Designing a Minibinder for a DUF695 Domain-Containing Protein

The target is a DUF695 domain-containing protein from Pseudomonadota, and the binder is a minibinder of 93 residues.

Target sequence: MFKYLLSILILGVSFMTWSEETWSVGEAKIQGRPVVYKFINEFPDDSTRSKMEWLTVVSWKYDGSTNNGMPPKHVNELMIKLEDGLETIKGREGLYFDVYSATGNDLKEFVFYIADREIFMKQFNEALSGHEVYPIEVNFYQDKEWSDLKKLQADFGI

Starting binder sequence: MKIYNLDEYDTDEPALFVIKHVIGDQIFYTVIEGTRPVRNISSINFFNTLEEAAAYAVGEEDEFDNVYVIDPNDVGFTADDLREAYDAAKAAA

Predicted structure:
Amino acid sequence: MFKYLLSILILGVSFMTWSEETWSVGEAKIQGRPVVYKFINEFPDDSTRSKMEWLTVVSWKYDGSTNNGMPPKHVNELMIKLEDGLETIKGREGLYFDVYSATGNDLKEFVFYIADREIFMKQFNEALSGHEVYPIEVNFYQDKEWSDLKKLQADFGI
Amino acid sequence: MKIYNLDEYDTDEPALFVIKHVIGDQIFYTVIEGTRPVRNISSINFFNTLEEAAAYAVGEEDEFDNVYVIDPNDVGFTADDLREAYDAAKAAA
Repeated sequence: MFKYLLSILILGVSFMTWSEETWSVGEAKIQGRPVVYKFINEFPDDSTRSKMEWLTVVSWKYDGSTNNGMPPKHVNELMIKLEDGLETIKGREGLYFDVYSATGNDLKEFVFYIADREIFMKQFNEALSGHEVYPIEVNFYQDKEWSDLKKLQADFGI
Repeated sequence: MKIYNLDEYDTDEPALFVIKHVIGDQIFYTVIEGTRPVRNISSINFFNTLEEAAAYAVGEEDEFDNVYVIDPNDVGFTADDLREAYDAAKAAA
């Protein structure tokens, strides 16, 4: 996969040694189409990673044909509602670790590492209870080394 | 609403960030809600034109005091460009 990498647009940099998450927004060109990434800059230590071995991809296909492959306003608002729902369970120890999202070419992917698939799906469904039904697919991949995040960070030069 | 190039003003308050994307022949804009330097990103919105991004920012003026422009491709996108579009969008509102 060839990504058309630009310099990191927004850097969250702490000048102090804090365990604070910072994020970047990156641009890529995939199969001739733009894709915007939002990704975490930190690579968690081994104690965190060893608890969360399941790469989890929540995929949302949409019609971006009038918007450069990006979600139209009303679709993007629903995606933000999904993210807000997941925020309500964020910080439960070992449940999920939010690492990046990719938006473009008619596809939104929300990417996490999680500890346990069955527990995650229960909590994920509870967090979205009362929401509209989103056209999403959830897939799990074992990734003990966190190689997917490592590759993404390396592709953007961090 | 105060509009800055990214390094002109340092504050911890939530703000908007307007980014011009140039990828091949495609030009589009994102408007990000978050904090400097770029933390606590709560939303990313996508627009085909600067006019639309500026109109979004006008609609958010009651919630944010500051907007930052970001020109990652060094194509000459500045705070002055956003100011012009913002003022036009506000006059049309």

Every structure and every outcome described here is computed by a prediction model; none has been measured in an experiment.

The site on the target is mostly strand. One stretch offers W23, V25, E27 and K29, and another offers P34, V36 and K38. Beside them lie a loop with M70 and P71, a helix with N76 and I80, and the strand residue T103. An early loop adds L9, L11 and G12. The surface is thus mixed, with greasy patches broken up by charged and polar residues. The starting binder meets it chiefly through its strands 2, 3 and 4, helped by nearby loops. F28 and F46 of the binder lie over the V36 and M70 region, R39 forms a salt bridge with target E20, and N73 hydrogen-bonds to target E27.

Each candidate below changes the working design, which is the best design so far.

1. The first candidate carries V38D. V38 sits on strand 4 of the binder, where it makes only light contact with target L11, G12 and W23. V38D is predicted to render the binder less potent at binding the target than the working design, which is kept. D38 has no lasting contact with the target, the binder settles slightly differently, and R39 no longer rests against T22. A likely reason is that a negatively charged side chain suits the greasy neighbors L11 and W23 poorly.

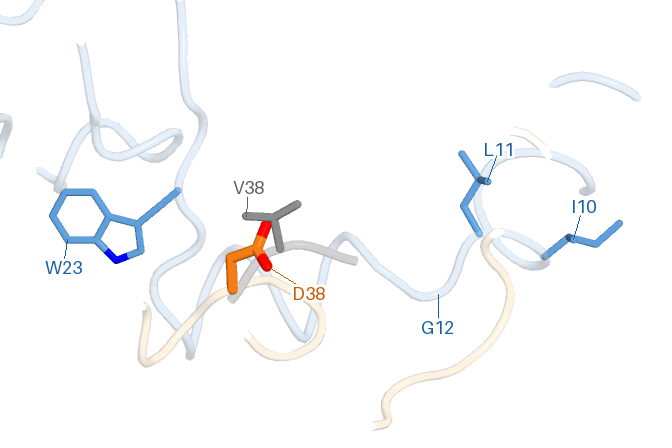
V38D in close-up, with the old side chain in gray, the new one in orange, and target residues I10, L11, G12 and W23 in blue. Here and below, any dashes link polar atoms that lie close in one sampled model; only those that persist from model to model count as bonds in the text.

2. The next candidate is N48A. N48 lies in a binder loop just after strand 4. Its side chain hydrogen-bonds to the backbone of target T66 and to N67 and N68, and it also rests against N67. For N48A, predicted binding persists unchanged relative to the working design, and the change is not carried forward. A48 loses the side-chain hydrogen bonds, though its backbone now bonds to N67. The polar contacts of N48 may therefore add little overall, perhaps because such groups are also satisfied by water.

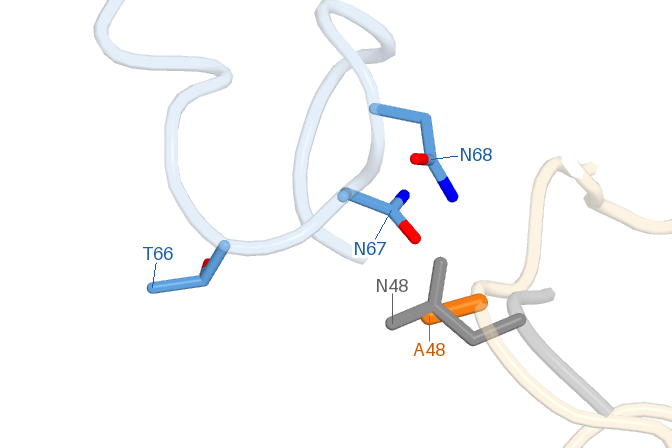
N48A in close-up, with target residues T66, N67 and N68.

3. This candidate makes the change N73H. N73 is a binder loop residue that hydrogen-bonds to target E27. Once N73H is made, binding to the target is expected to increase relative to the working design, so H73 is carried forward. H73 keeps the hydrogen bond to E27 and also lies against that residue. The gain may come from the larger histidine ring, which covers more of E27 without giving up the polar contact.

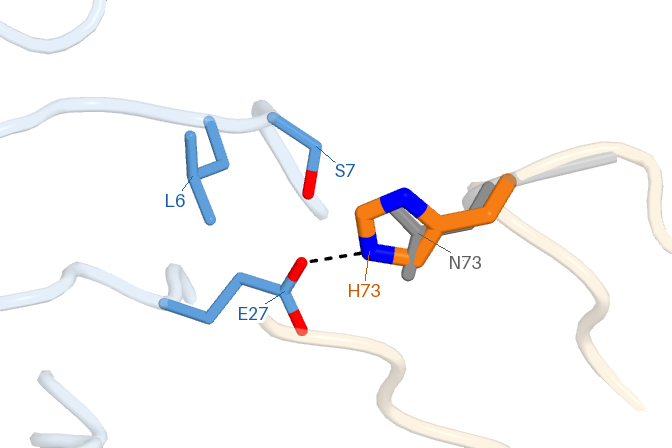
N73H in close-up, with target residues L6, S7 and E27.

4. Here the change is F47H, near the end of strand 4. F47 only grazes target N67. Predicted binding strength for F47H is far lower than for the working design, which stays as it was. H47 makes no lasting contact with the target, and the binder shifts. H21 now lies against E27, but F46 loses its contact with N76, and N48 loses its hydrogen bonds to the T66 backbone and to N68. So slight a contact at F47 cannot explain so large a drop. Losing a big hydrophobic side chain may instead disturb the binder itself, though the contacts do not show this.

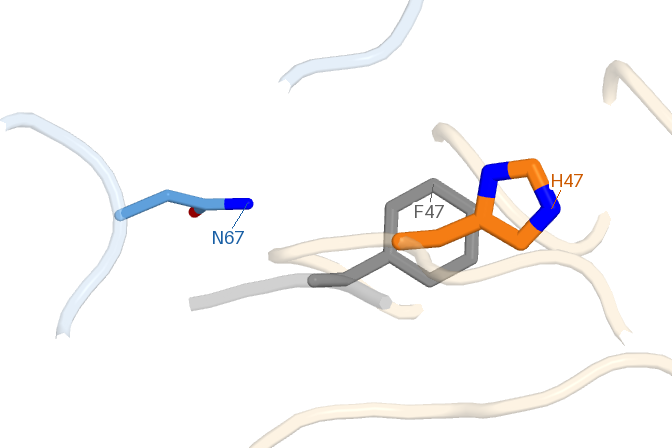
F47H in close-up, with target residue N67.

5. The candidate P37E alters a loop residue just before strand 4. In the working design, P37 lightly touches target G12 and V13. Against the target, P37E is predicted to perform on a par with the working design, and P37 is retained. E37 makes no lasting contact, and the binder moves a little. The likely reading is that this position carries little of the binding, since its weak contacts can be lost without a predicted cost.

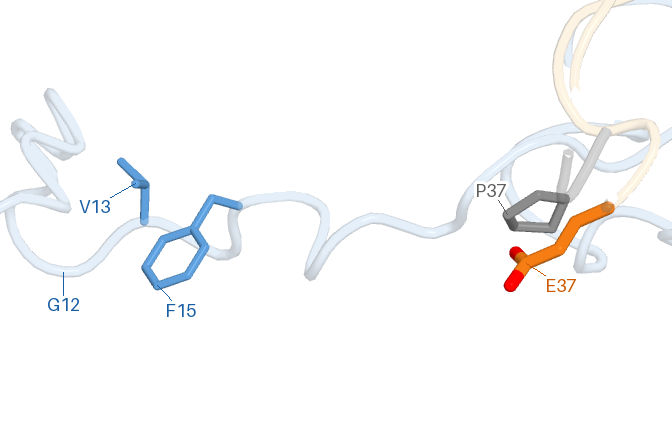
P37E in close-up, with target residues G12, V13 and F15.

6. The change F46I falls on strand 4. F46 lies against a broad group of target residues: V36, M70, P71, N76 and T103. Predicted affinity following F46I turns out much lower, and F46 is kept. I46 reaches only M70 and T103. Elsewhere the binder shifts: Q26 meets N68 and N45 meets I80, while S43 loses I80, and both the I44 backbone and N45 lose their hydrogen bonds to N76. Isoleucine is smaller and has no aromatic ring, so it probably covers too little of this patch.

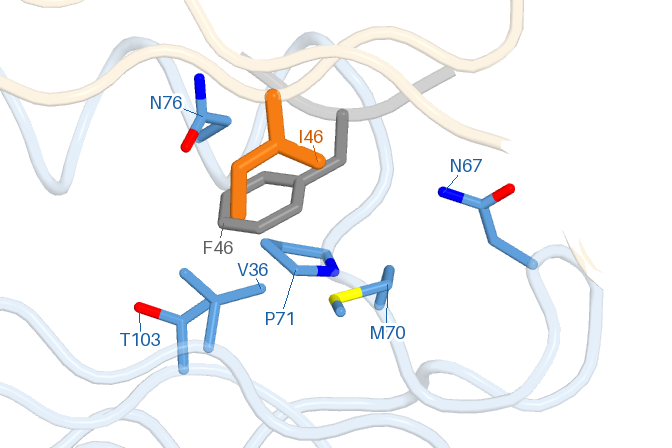
F46I in close-up, with target residues V36, N67, M70, P71, N76 and T103.

7. The next candidate is F28G, on strand 3. F28 lies against target P34, V36 and M70. F28G is predicted to render the binder far less potent than the working design, which remains in place. The model finds no arrangement of this variant on the target that can be trusted, so its new contacts cannot be read. Glycine has no side chain, and the loss of a large hydrophobic group facing P34, V36 and M70 is the probable cause.

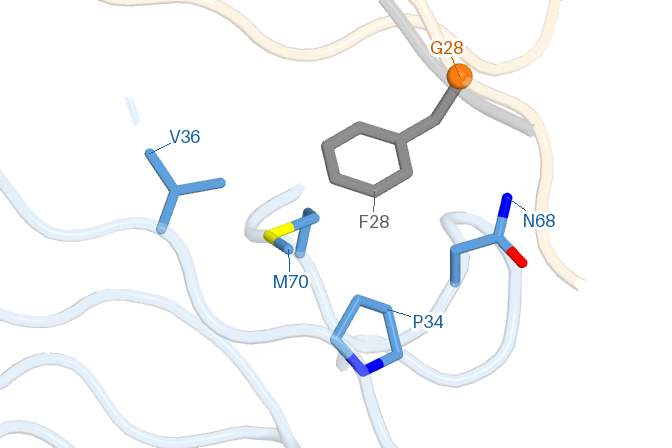
F28G in close-up, the variant laid onto the earlier design's pose, with target residues P34, V36, N68 and M70.

8. This candidate carries V22S, on strand 2. V22 has only faint contact with target L6 and E27. For V22S, predicted binding deteriorates relative to the working design, and V22 stays. S22 has no lasting contact with the target, and no other contact change stands out. Serine is smaller and more polar than valine, which may matter here, but the contacts are too slight to account for the result with any certainty.

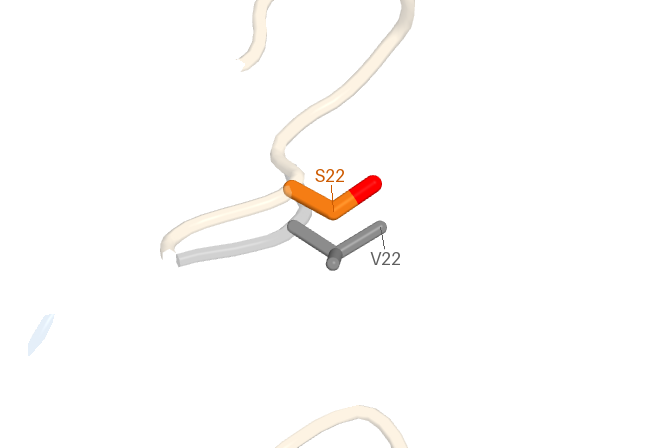
V22S in close-up, with no target residue near enough to be drawn.

9. The change I23L is also on strand 2. I23 lies against target L6, E27, K29 and P34. Once I23L is made, binding is expected to stay level with the working design, and I23 is retained. L23 meets L5, E27 and P34, giving up L6 and K29, and N48 loses its hydrogen bond to N68. Leucine and isoleucine are equal in size and both hydrophobic, which probably explains why the exchange is tolerated.

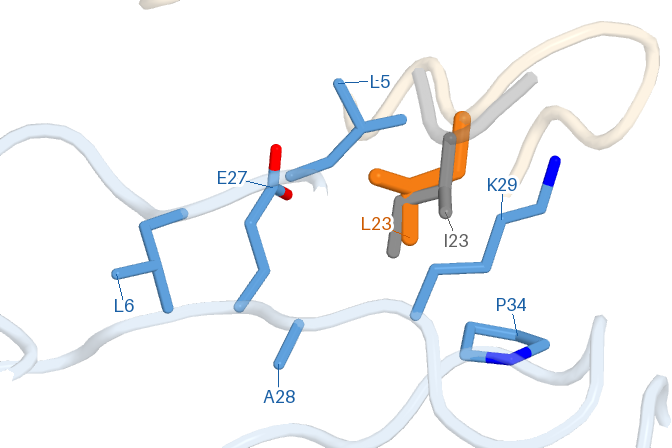
I23L in close-up, with target residues L5, L6, E27, A28, K29 and P34.

10. The candidate I44Y alters strand 4. I44 lies against target K38, and its backbone hydrogen-bonds to N76. Predicted binding strength for I44Y is far lower than for the working design, so I44 is kept. The variant sits on the target in a different way. The Y44 side chain hydrogen-bonds to the V36 backbone and to T103 and lies against V36 and K38, while its backbone bonds to E83. New contacts alone thus do not secure a better prediction. Tyrosine is much bulkier than isoleucine and may not fit the original arrangement.

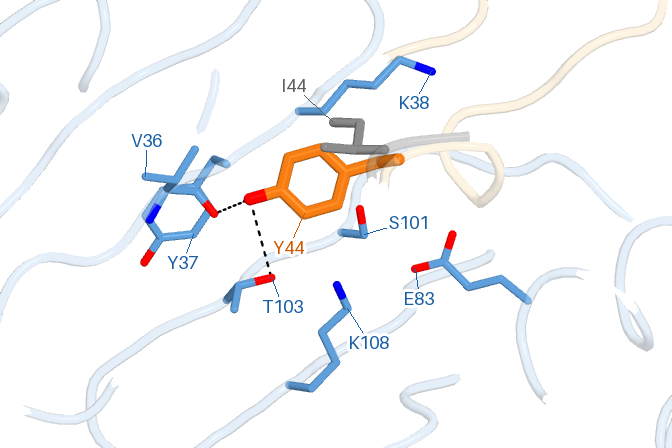
I44Y in close-up, the old binder laid onto the new pose, with target residues V36, Y37, K38, E83, S101, T103 and K108.

11. Next comes S43A, on the same strand. S43 rests against target I80. Against the target, S43A is predicted to perform worse than the working design, and S43 stays. The backbone of A43 hydrogen-bonds to K38, and the binder shifts. Q26 exchanges its contact with P34 for contact and a hydrogen bond with N68, while N48 loses its hydrogen bonds to the T66 backbone and to N68. With gains and losses mixed in this way, the contacts give no clear single reason.

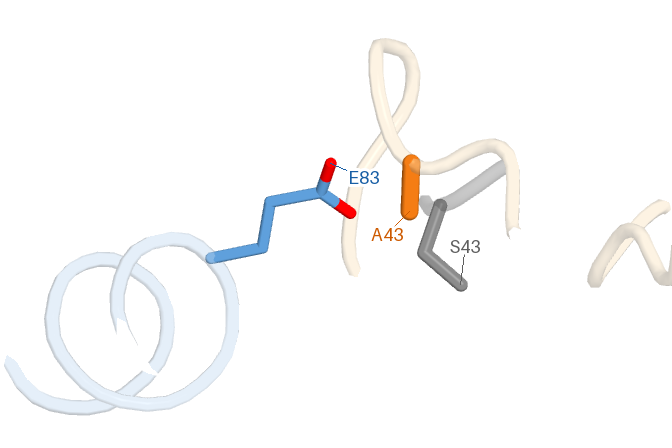
S43A in close-up, the old binder laid onto the new pose, with target residue E83.

12. This candidate returns to position 46 with F46Y. As before, F46 covers target V36, M70, P71, N76 and T103. Predicted affinity following F46Y turns out higher, and Y46 is carried forward. Y46 keeps all of those contacts and adds a side-chain hydrogen bond to T103 and a backbone hydrogen bond to N67, while N48 loses its bond to N68. Tyrosine keeps the aromatic ring and adds a hydroxyl group, which probably accounts for the gain.

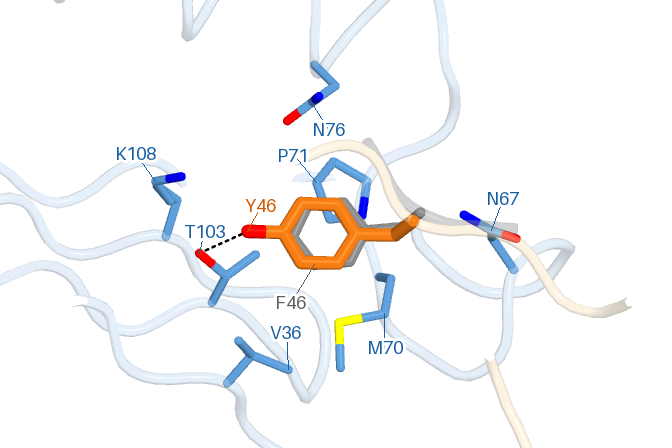
F46Y in close-up, with target residues V36, N67, M70, P71, N76, T103 and K108.

13. The change here is S42L, on strand 4. S42 barely reaches target E83. S42L is predicted to render the binder less potent than the working design, and S42 is retained. L42 finds no lasting contact with the target, and Q26 loses its contact with P34. Leucine adds hydrophobic bulk that gains no partner on the target, which may be part of the reason, though the contacts leave the result largely unexplained.

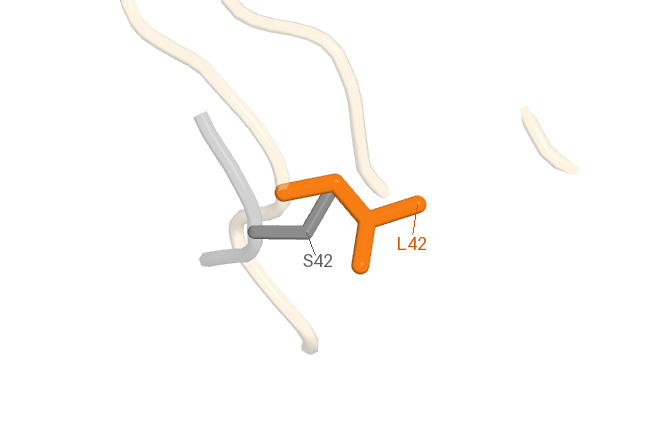
S42L in close-up, with no target residue near enough to be drawn.

14. This candidate revisits position 38 with V38F. In the working design, V38 has no lasting contact with the target. For V38F, predicted binding improves relative to the working design, and F38 is carried forward. F38 lies against W23 and V25, and its backbone hydrogen-bonds to the backbone of W23. The binder shifts, at the cost of the I41 backbone bond to K38 and the contact between P72 and L6. A large aromatic side chain probably suits these hydrophobic neighbors better than the smaller valine.

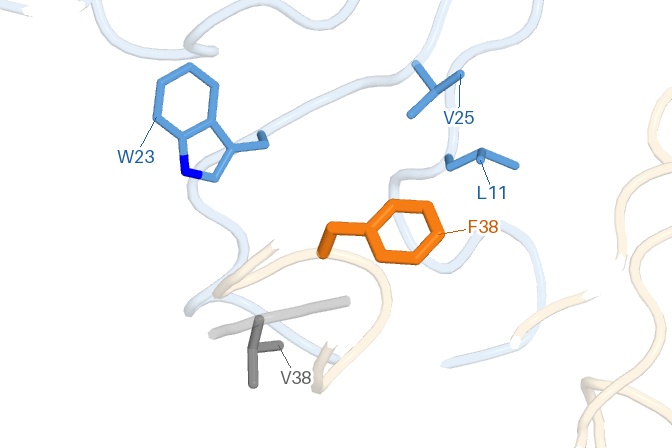
V38F in close-up, the old binder laid onto the new pose, with target residues L11, W23 and V25.

15. The candidate G59E alters helix 1 of the binder, where G59 does not touch the target. Once G59E is made, binding is expected to stay level with the working design, and G59 is kept. E59 forms a salt bridge with target K73. The opposite charges match, but the gain may be offset by the cost of stripping water from both groups.

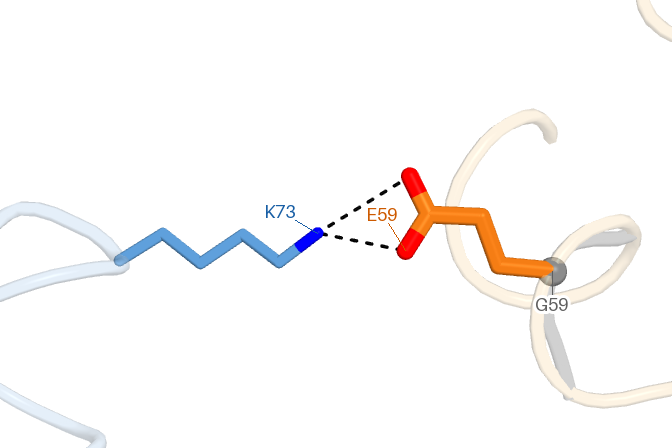
G59E in close-up, with target residue K73.

16. The change L6K falls in a loop near the start of the binder, where L6 has no lasting contact with the target. Predicted binding strength for L6K is lower than for the working design, which is left unchanged. K6 only skims target T17. The binder shifts, the I41 backbone regains its hydrogen bond to K38, and P72 meets F15. Lysine replaces a hydrophobic side chain with a charged one, which may be unwelcome here, but the contacts do not explain the loss.

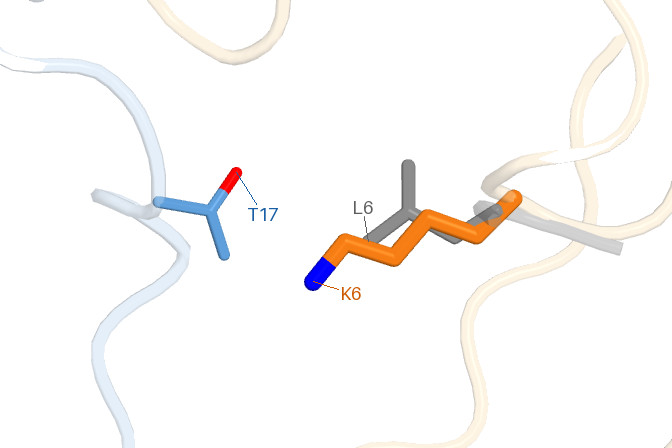
L6K in close-up, with target residue T17.

The best design overall is therefore the starting binder with N73H + F46Y + V38F, and its predicted binding is far better than that of the start.

Final binder sequence: MKIYNLDEYDTDEPALFVIKHVIGDQIFYTVIEGTRPFRNISSINYFNTLEEAAAYAVGEEDEFDNVYVIDPHDVGFTADDLREAYDAAKAAA

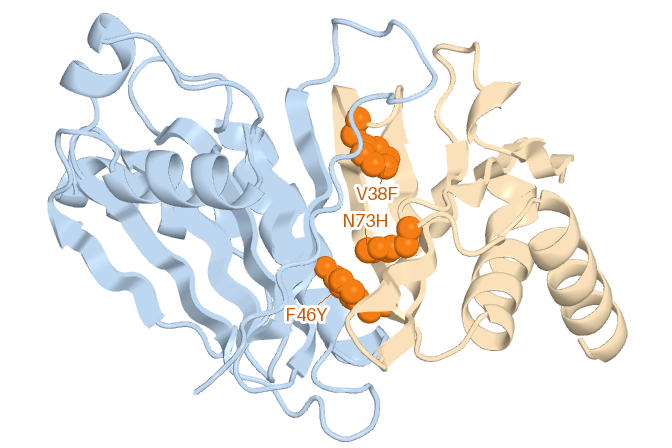
The whole final complex, with the target in pale blue, the binder in pale orange, and the side chains that differ from the start shown as orange spheres.

What does this target want from a binder? The predictions favor an aromatic side chain at binder position 46, over V36, M70, P71, N76 and T103. Tyrosine ranks above phenylalanine there, and isoleucine falls far behind. At position 28, facing P34, V36 and M70, phenylalanine should be kept; only its removal to glycine was tried, so other large side chains remain open. At position 38, near W23 and V25, phenylalanine is favored over valine, and aspartate is disfavored.

Around target E27, position 73 favors histidine over asparagine, while position 23 accepts either isoleucine or leucine. On strand 4, the predictions favor keeping I44, S43 and S42 against the single replacements tried, and bulk at position 44 looks especially risky. F47, V22 and L6 also deserve caution: they touch the target little or not at all, yet changing them lowers predicted binding, for reasons the contacts do not settle. Positions 37, 48 and 59 tolerate the changes tried, so they offer freedom more than gain. Above all, the predictions favor well-matched aromatic side chains over the hydrophobic patches, and advise against judging a change by its number of new contacts alone.